# Designing a minibinder against a ParB/Sulfiredoxin domain

A methionine, with its long, flexible, oily side chain, sits in a loop of the target, a ParB/Sulfiredoxin domain-containing protein from Streptosporangiales.

Target sequence: MMTEVETFRLMGWTWDVSAAKKYAASRHPGGHLRPRHWAGLLALIDIDQAHAELVDLSEPLIAVPASPRGGPLVIDGWHRIARALREGVTELPVILLSKEEEYACRIHGGSRCNGWA

Starting 70-residue binder: SEVEEIFFNFFLRRLEKKGLDKYPDEEQLREHVKIMLDLIEHSDEEDSDEEVASVLKAVKRYMREERERE

Backbone model:
């Protein structure tokens, strides 16, 4: 049995990170993010410090559209963010998935119509 | 709003406990608080962390009460 589905859970929402990585595979990052802009969400996200020491900062993070009004939400790469903060790295590469891709990766979350309203 | 400020302060307290309070950009954190409130409003699952779950219950109650006021 394959047991390698990786997920990201935040505020009762859950995304299939394994699927998100497939959408992002071989794609060039379209942008960057600044770790300081995202550091506040570490209030909710636990980091394995040993793992954070081993991550490759050149691997693009993955973000999804989070709300109709909001900007992207990182669902993969939080250990890279944590390491970048500690080391003073000011930008990390990121791939933003489309709304359709976000919905395809979503396991839990959304209103009765599986959408934002 | 009052709900946003409550949640923002919860984030700051939790960051301080983790020793991460020196890193965040305050303006971006306030924007992320708004995104988190949107997620909470459209979620029916509870977090396993008891402190987070307790704050989520309080936030959901505040949001419901604000809608009921005219």
């Amino acid at each position: 049995m394959m047991t390698e589905v990786e997920t990201f859970r935040l505020m009762g929402w859950t995304w299939d990170v394994s699927a998100a990585k497939k959408y992002a595979a071989s794609r060039h990052p379209g942008g960057h993010l600044r770790p300081r802009h995202w550091a506040g969400l570490l209030a909710l996200i636990d980091i394995d410090q040993a793992h954070a020491e081993l991550v490759d900062l050149s691997e693009p993070l993955i973000a999804v559209p989070a709300s109709p009004r909001g900007g992207p939400l990182v669902i993969d790469g939080w250990h890279r963010i944590a390491r970048a903060l500690r080391e003073g790295v000011t930008e990390l590469p990121v791939i933003l998935l489309s709304k359709e891709e976000e919905y395809a990766c979503r396991i839990h979350g959304g209103s009765r119509c599986n959408g934002w309203a | 709003s009052e709900v946003e400020e409550i949640f923002f302060n919860f984030f700051l307290r939790r960051l301080e406990k983790k020793g991460l309070d020196k890193y965040p950009d305050e303006e971006q954190l306030r924007e992320h608080v708004k995104i988190m409130l949107d997620l909470i409003e459209h979620s029916d699952e509870e977090d396993s962390d008891e402190e987070v779950a307790s704050v989520l219950k309080a936030v959901k109650r505040y949001m419901r009460e604000e809608r009921e006021r005219e």

That residue is the target's Met11. The starting binder approached it with three helices and also lay against the target helix running from Arg36 to Leu44. All structures and binding outcomes here were predicted by computer rather than measured.

## Round 1

Under Tyr23Trp + Glu45Gln, the predicted interface became neither stronger nor weaker. Both binder loop positions kept their target neighbours, Leu85 and His108 respectively, but lost hydrogen bonds to Arg36 and His108. A new bond from binder Asp44 to the target's Gly109 backbone may have compensated. The starting design stayed.

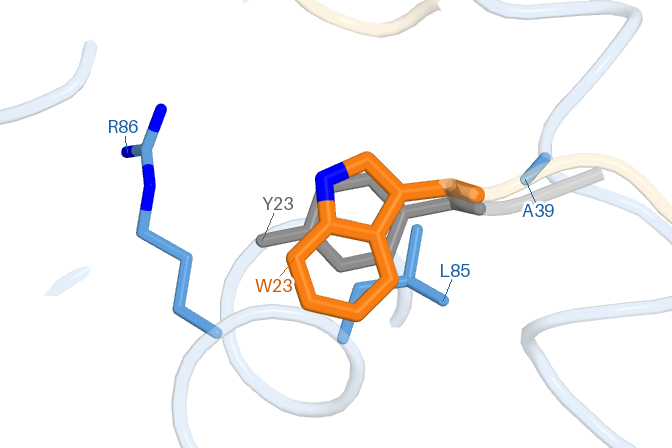
Tyr23Trp near target Ala39, Leu85 and Arg86, with the old side chain gray, the new one orange and target residues blue. The close-ups each come from a single predicted structure, whose polar contacts are dashed; the text follows the consensus of the predictions, so the two can differ.

## Round 2

Leu20Arg + Glu45Arg sent predicted binding down and was dropped. In the binder's loops, Arg45 preserved the hydrogen bond to target His108, but Arg20 lost leucine's hold on target Leu42. Giving up that nonpolar pairing is a plausible cause, though neither replacement was tested alone.

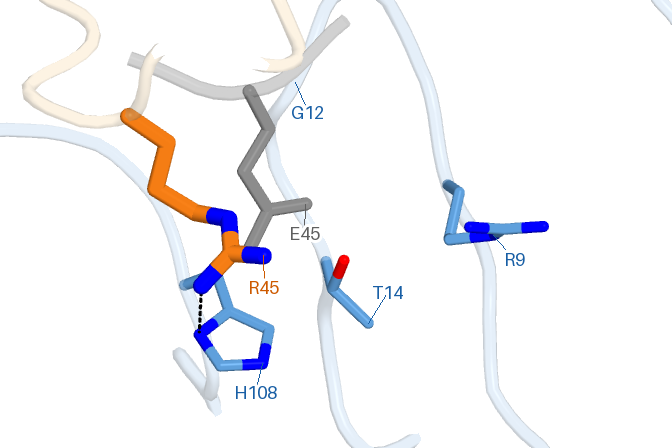
Glu45Arg near target Arg9, Gly12, Thr14 and His108.

## Round 3

With Lys18Met, the binder was predicted to hold the target more loosely, so lysine stayed. From helix 1, it had formed a salt bridge with target Asp46 and hydrogen bonds to the backbone of Leu42, Ala43 and Ile45. Methionine merely touched Leu42. A positive charge probably suits the carbonyls exposed where this target helix ends.

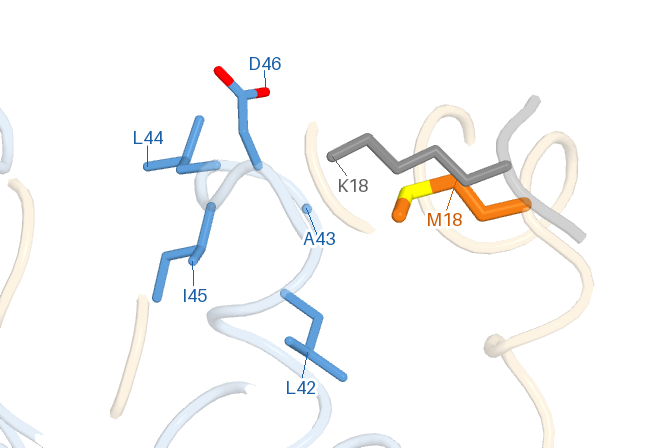
Lys18Met beside target Leu42 through Asp46.

## Round 4

Pro24Val + Gln28Ala + Asp38His + Glu46Pro strengthened predicted binding and became the best design so far. In the binder's loop, Val24 traded proline's contacts with target Ala39 and Gly40 for a backbone hydrogen bond to Arg36. On helix 2, Ala28 still met target His37, while His38 stayed against target Ser67 without aspartate's hydrogen bond or its salt bridge to Arg69. Binder position 46 had no lasting contact either way. These contacts do not readily explain the gain.

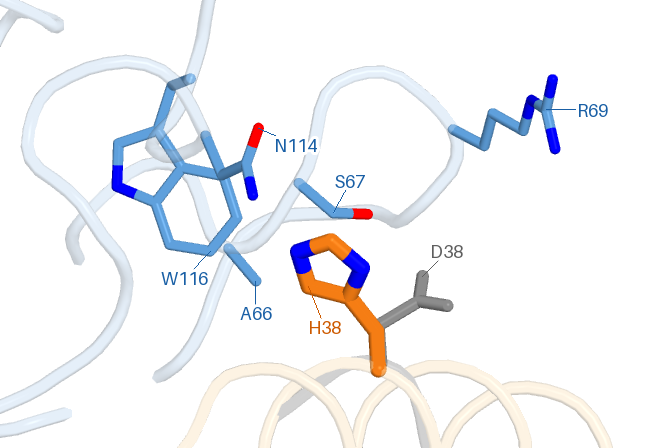
Asp38His near target Ser67, Arg69 and Trp116.

## Round 5

According to the structural model, Leu56Trp increased binding, and it was carried forward. This helix 3 position touched target Met11 before and after. Tryptophan's broad ring probably gave the methionine more surface to rest against, and sulfur tends to pair well with aromatic rings.

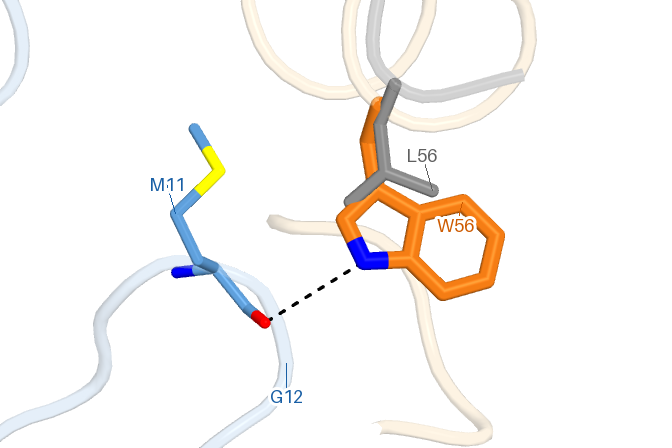
Leu56Trp beside target Met11 and Gly12.

## Round 6

The model estimated that Phe11Met + Tyr23Gln did not appreciably change binding, and neither was kept. On binder helix 1, methionine preserved phenylalanine's contacts with target Leu41, Ala43 and Leu44, suggesting that a ring was dispensable. Binder Gln23 only grazed target Leu85, where tyrosine had rested.

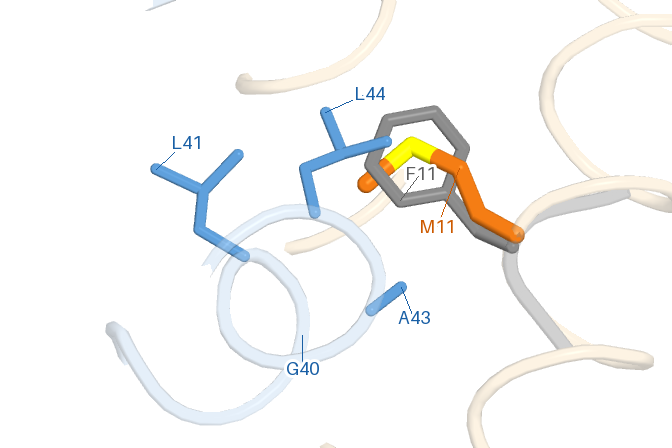
Phe11Met facing target Gly40, Leu41, Ala43 and Leu44.

## Round 7

Under His32Asn + Leu39Val, the modelled interface became weaker, and the pair was discarded. On binder helix 2, Asn32 exchanged histidine's packing against target His37 and Trp38 for hydrogen bonds to the target backbone. The shorter Val39 kept target Trp13 but no longer reached Met11. Either loss could have mattered.

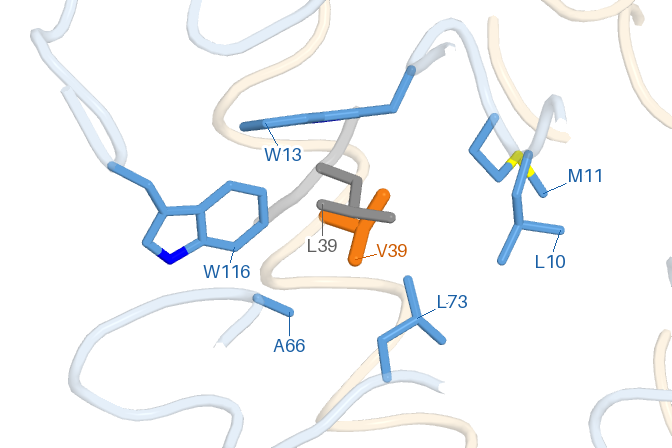
Leu39Val near target Leu10, Met11 and Trp13.

## Round 8

Ser1Met + Leu15Ala + Met36Leu + His38Tyr put predicted binding far below the best design so far, and none was kept. Binder Leu15 had covered target Gly40, Leu42 and Ala43, whereas alanine scarcely reached Ala43. Binder Leu36 lost target Met11, and Tyr38 gained target Trp13 and Ala66 but gave up a hydrogen bond to Gly115. Position 1 made no stable contact. Binder Lys18 also lost its salt bridge, so the damage may have had several sources.

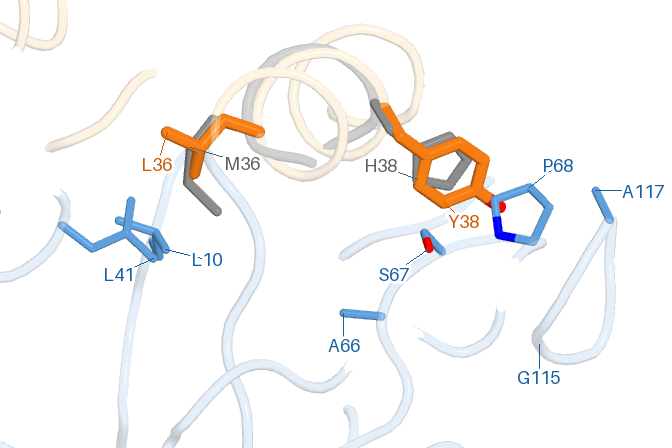
His38Tyr and Met36Leu near target Leu10, Leu41, Ser67 and Pro68.

## Round 9

With His32Asn + Asp44Ala, the binder was expected to bind more loosely, and both were dropped. Binder Asn32 again traded packing for hydrogen bonds to the target backbone, while loop position 44 only brushed the target before and after. Suspicion therefore fell on losing the histidine ring, although that replacement was never isolated.

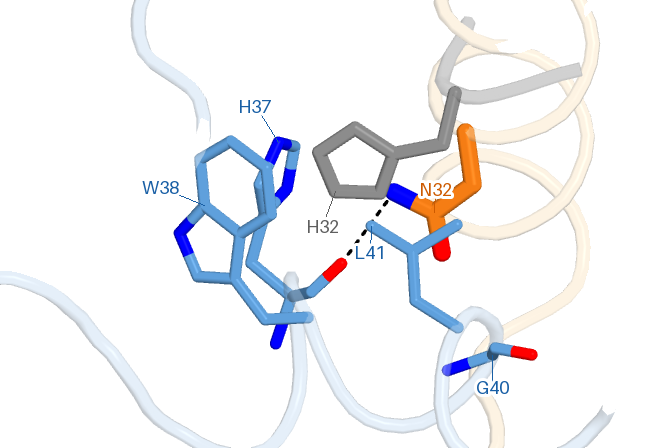
His32Asn beside target His37, Trp38, Gly40 and Leu41.

## Round 10

Phe7Leu + Val52Ile strengthened computed binding and gave a new best design so far. On binder helix 1, Leu7 drew away from target Met11, and Phe11 came into contact with it. On helix 3, Ile52 kept valine's contacts with target Met11 and Leu44 while adding a carbon. Together they may have improved the fit around the methionine.

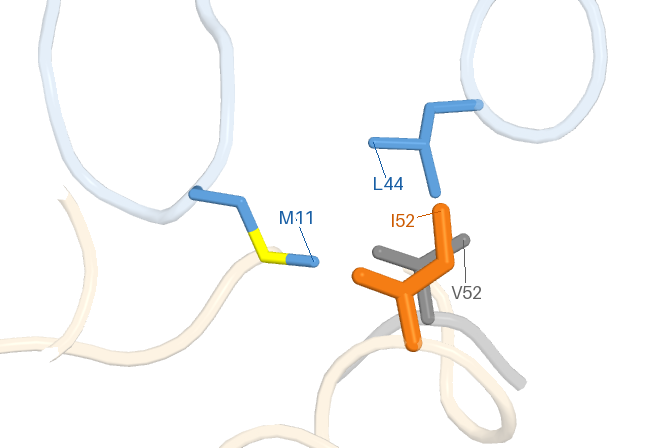
Val52Ile beside target Met11 and Leu44.

## Round 11

According to the model, Met36Leu alone decreased binding, so methionine stayed. This helix 2 position still touched target Leu10, Leu41 and Leu44, but binder Phe11 and Leu39 both lost target Met11. Branched leucine probably fitted less well than flexible methionine and disturbed its neighbours.

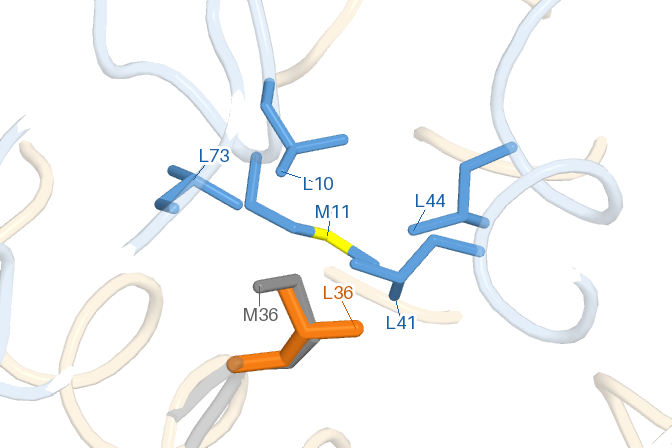
Met36Leu among target Leu10, Met11, Leu41 and Leu44.

## Round 12

The model estimated that Arg14Phe greatly diminished binding, and it was rejected. From binder helix 1, arginine had donated a hydrogen bond to the target's Ala43 backbone. Phenylalanine touched target Ala43 and Leu44 but could not supply that bond, and nearby contacts shifted. As at position 18, a nonpolar side chain seemed a poor substitute for a charged donor.

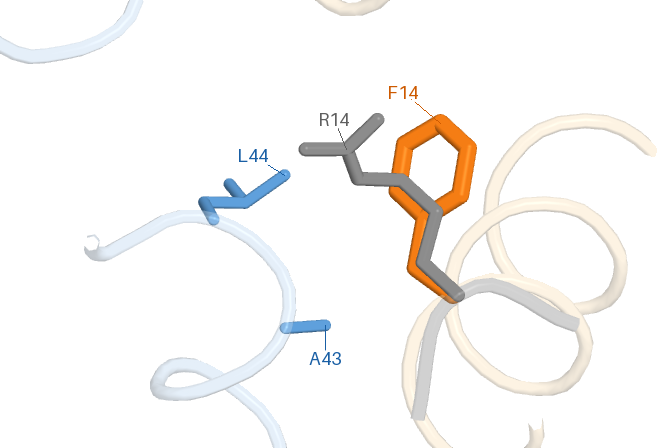
Arg14Phe beside target Ala43 and Leu44.

## Round 13

Under Phe11Ile, the predicted interface was about as strong as before, and phenylalanine stayed. Isoleucine kept target Ala43 and Leu44 but lost target Met11, again suggesting a tolerant hydrophobic position. Binder Lys18 lost its salt bridge too, so that bridge alone may not explain the lysine's value.

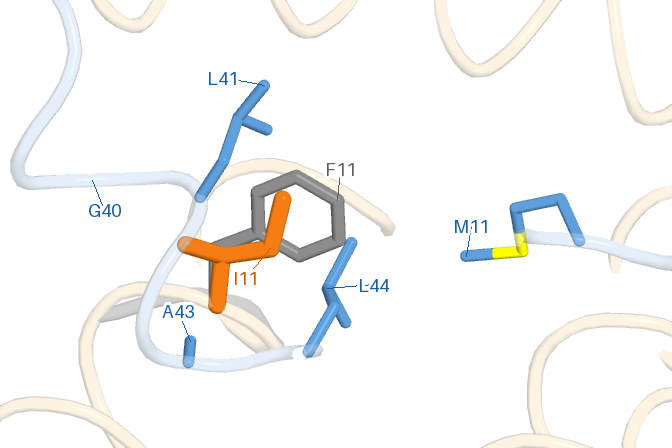
Phe11Ile near target Met11, Ala43 and Leu44.

## Round 14

His38Asp + Glu45Lys left predicted binding level with the best design so far and was not adopted. Binder Asp38 regained its salt bridge with target Arg69 but lost Pro68, while position 45 still only skimmed target Gly12. This hinted that histidine was not essential to the gain in round 4.

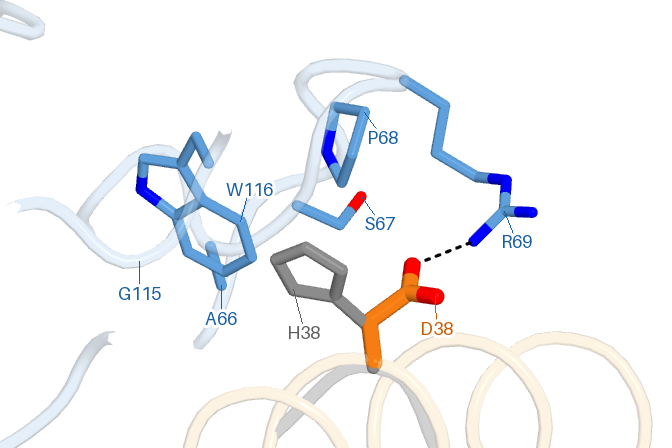
His38Asp near target Ser67, Pro68 and Arg69.

## Round 15

With Leu15Val + Ile52Asn, the binder was predicted to bind more loosely, and neither was kept. Binder Val15 fell short of target Leu42, while Asn52 placed a polar amide against the oily target Met11 and Leu44. Both the shorter reach and the cost of taking an amide out of water could have contributed.

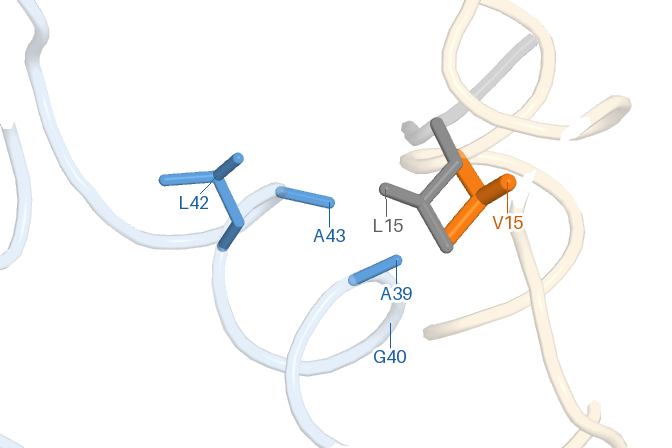
Leu15Val near target Gly40, Leu42 and Ala43.

## Round 16

Phe11Leu + Arg14Lys + His32Ser + Ser43Thr weakened modelled binding and was set aside. Binder Leu11 lost target Met11, and Ser32 left target His37 and Trp38 while bonding to the Leu41 backbone. Binder Lys14 and Thr43 lacked their predecessors' hydrogen bonds to the target backbone at Ala43 and Met11. No single replacement could be blamed.

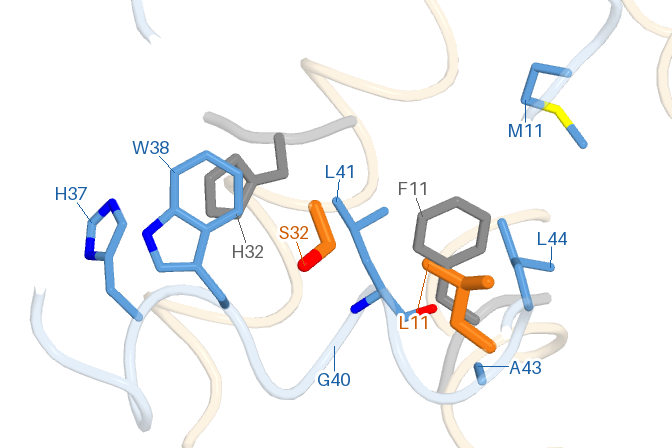
Phe11Leu and His32Ser near target Met11, His37, Trp38 and Leu41.

## The final design

The best design overall came from round 10 and was predicted to bind far better than the start. It carried Phe7Leu + Pro24Val + Gln28Ala + Asp38His + Glu46Pro + Val52Ile + Leu56Trp.

Final sequence: SEVEEILFNFFLRRLEKKGLDKYVDEEALREHVKIMLHLIEHSDEPDSDEEIASVWKAVKRYMREERERE

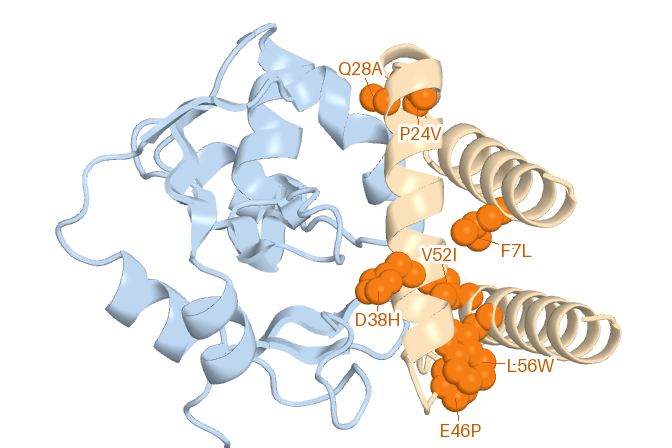
The final complex, with the target pale blue, the binder pale orange and side chains that differ from the start as orange spheres.

## What this target wants

The predictions favor a hydrophobic enclosure around target Met11, built from binder Trp56, Ile52, Leu39, Ile40 and Phe11. Of these, only tryptophan was shown to improve predicted binding as a single replacement. Along the target helix, they favor methionine at binder position 36 and, less certainly, leucine at 15 and 20 and histidine at 32. Where that helix ends, they favor the positively charged hydrogen-bond donors Arg14 and Lys18 on the binder.

Binder position 11 tolerated other hydrophobic side chains, and 23, 38 and 45 also appeared flexible. The predictions argue against nonpolar replacements at 14 or 18 and leucine at 36. On the weaker evidence of combined replacements, they also discourage smaller side chains at 15, 32 or 39, a charge at 20 and a polar group at 52.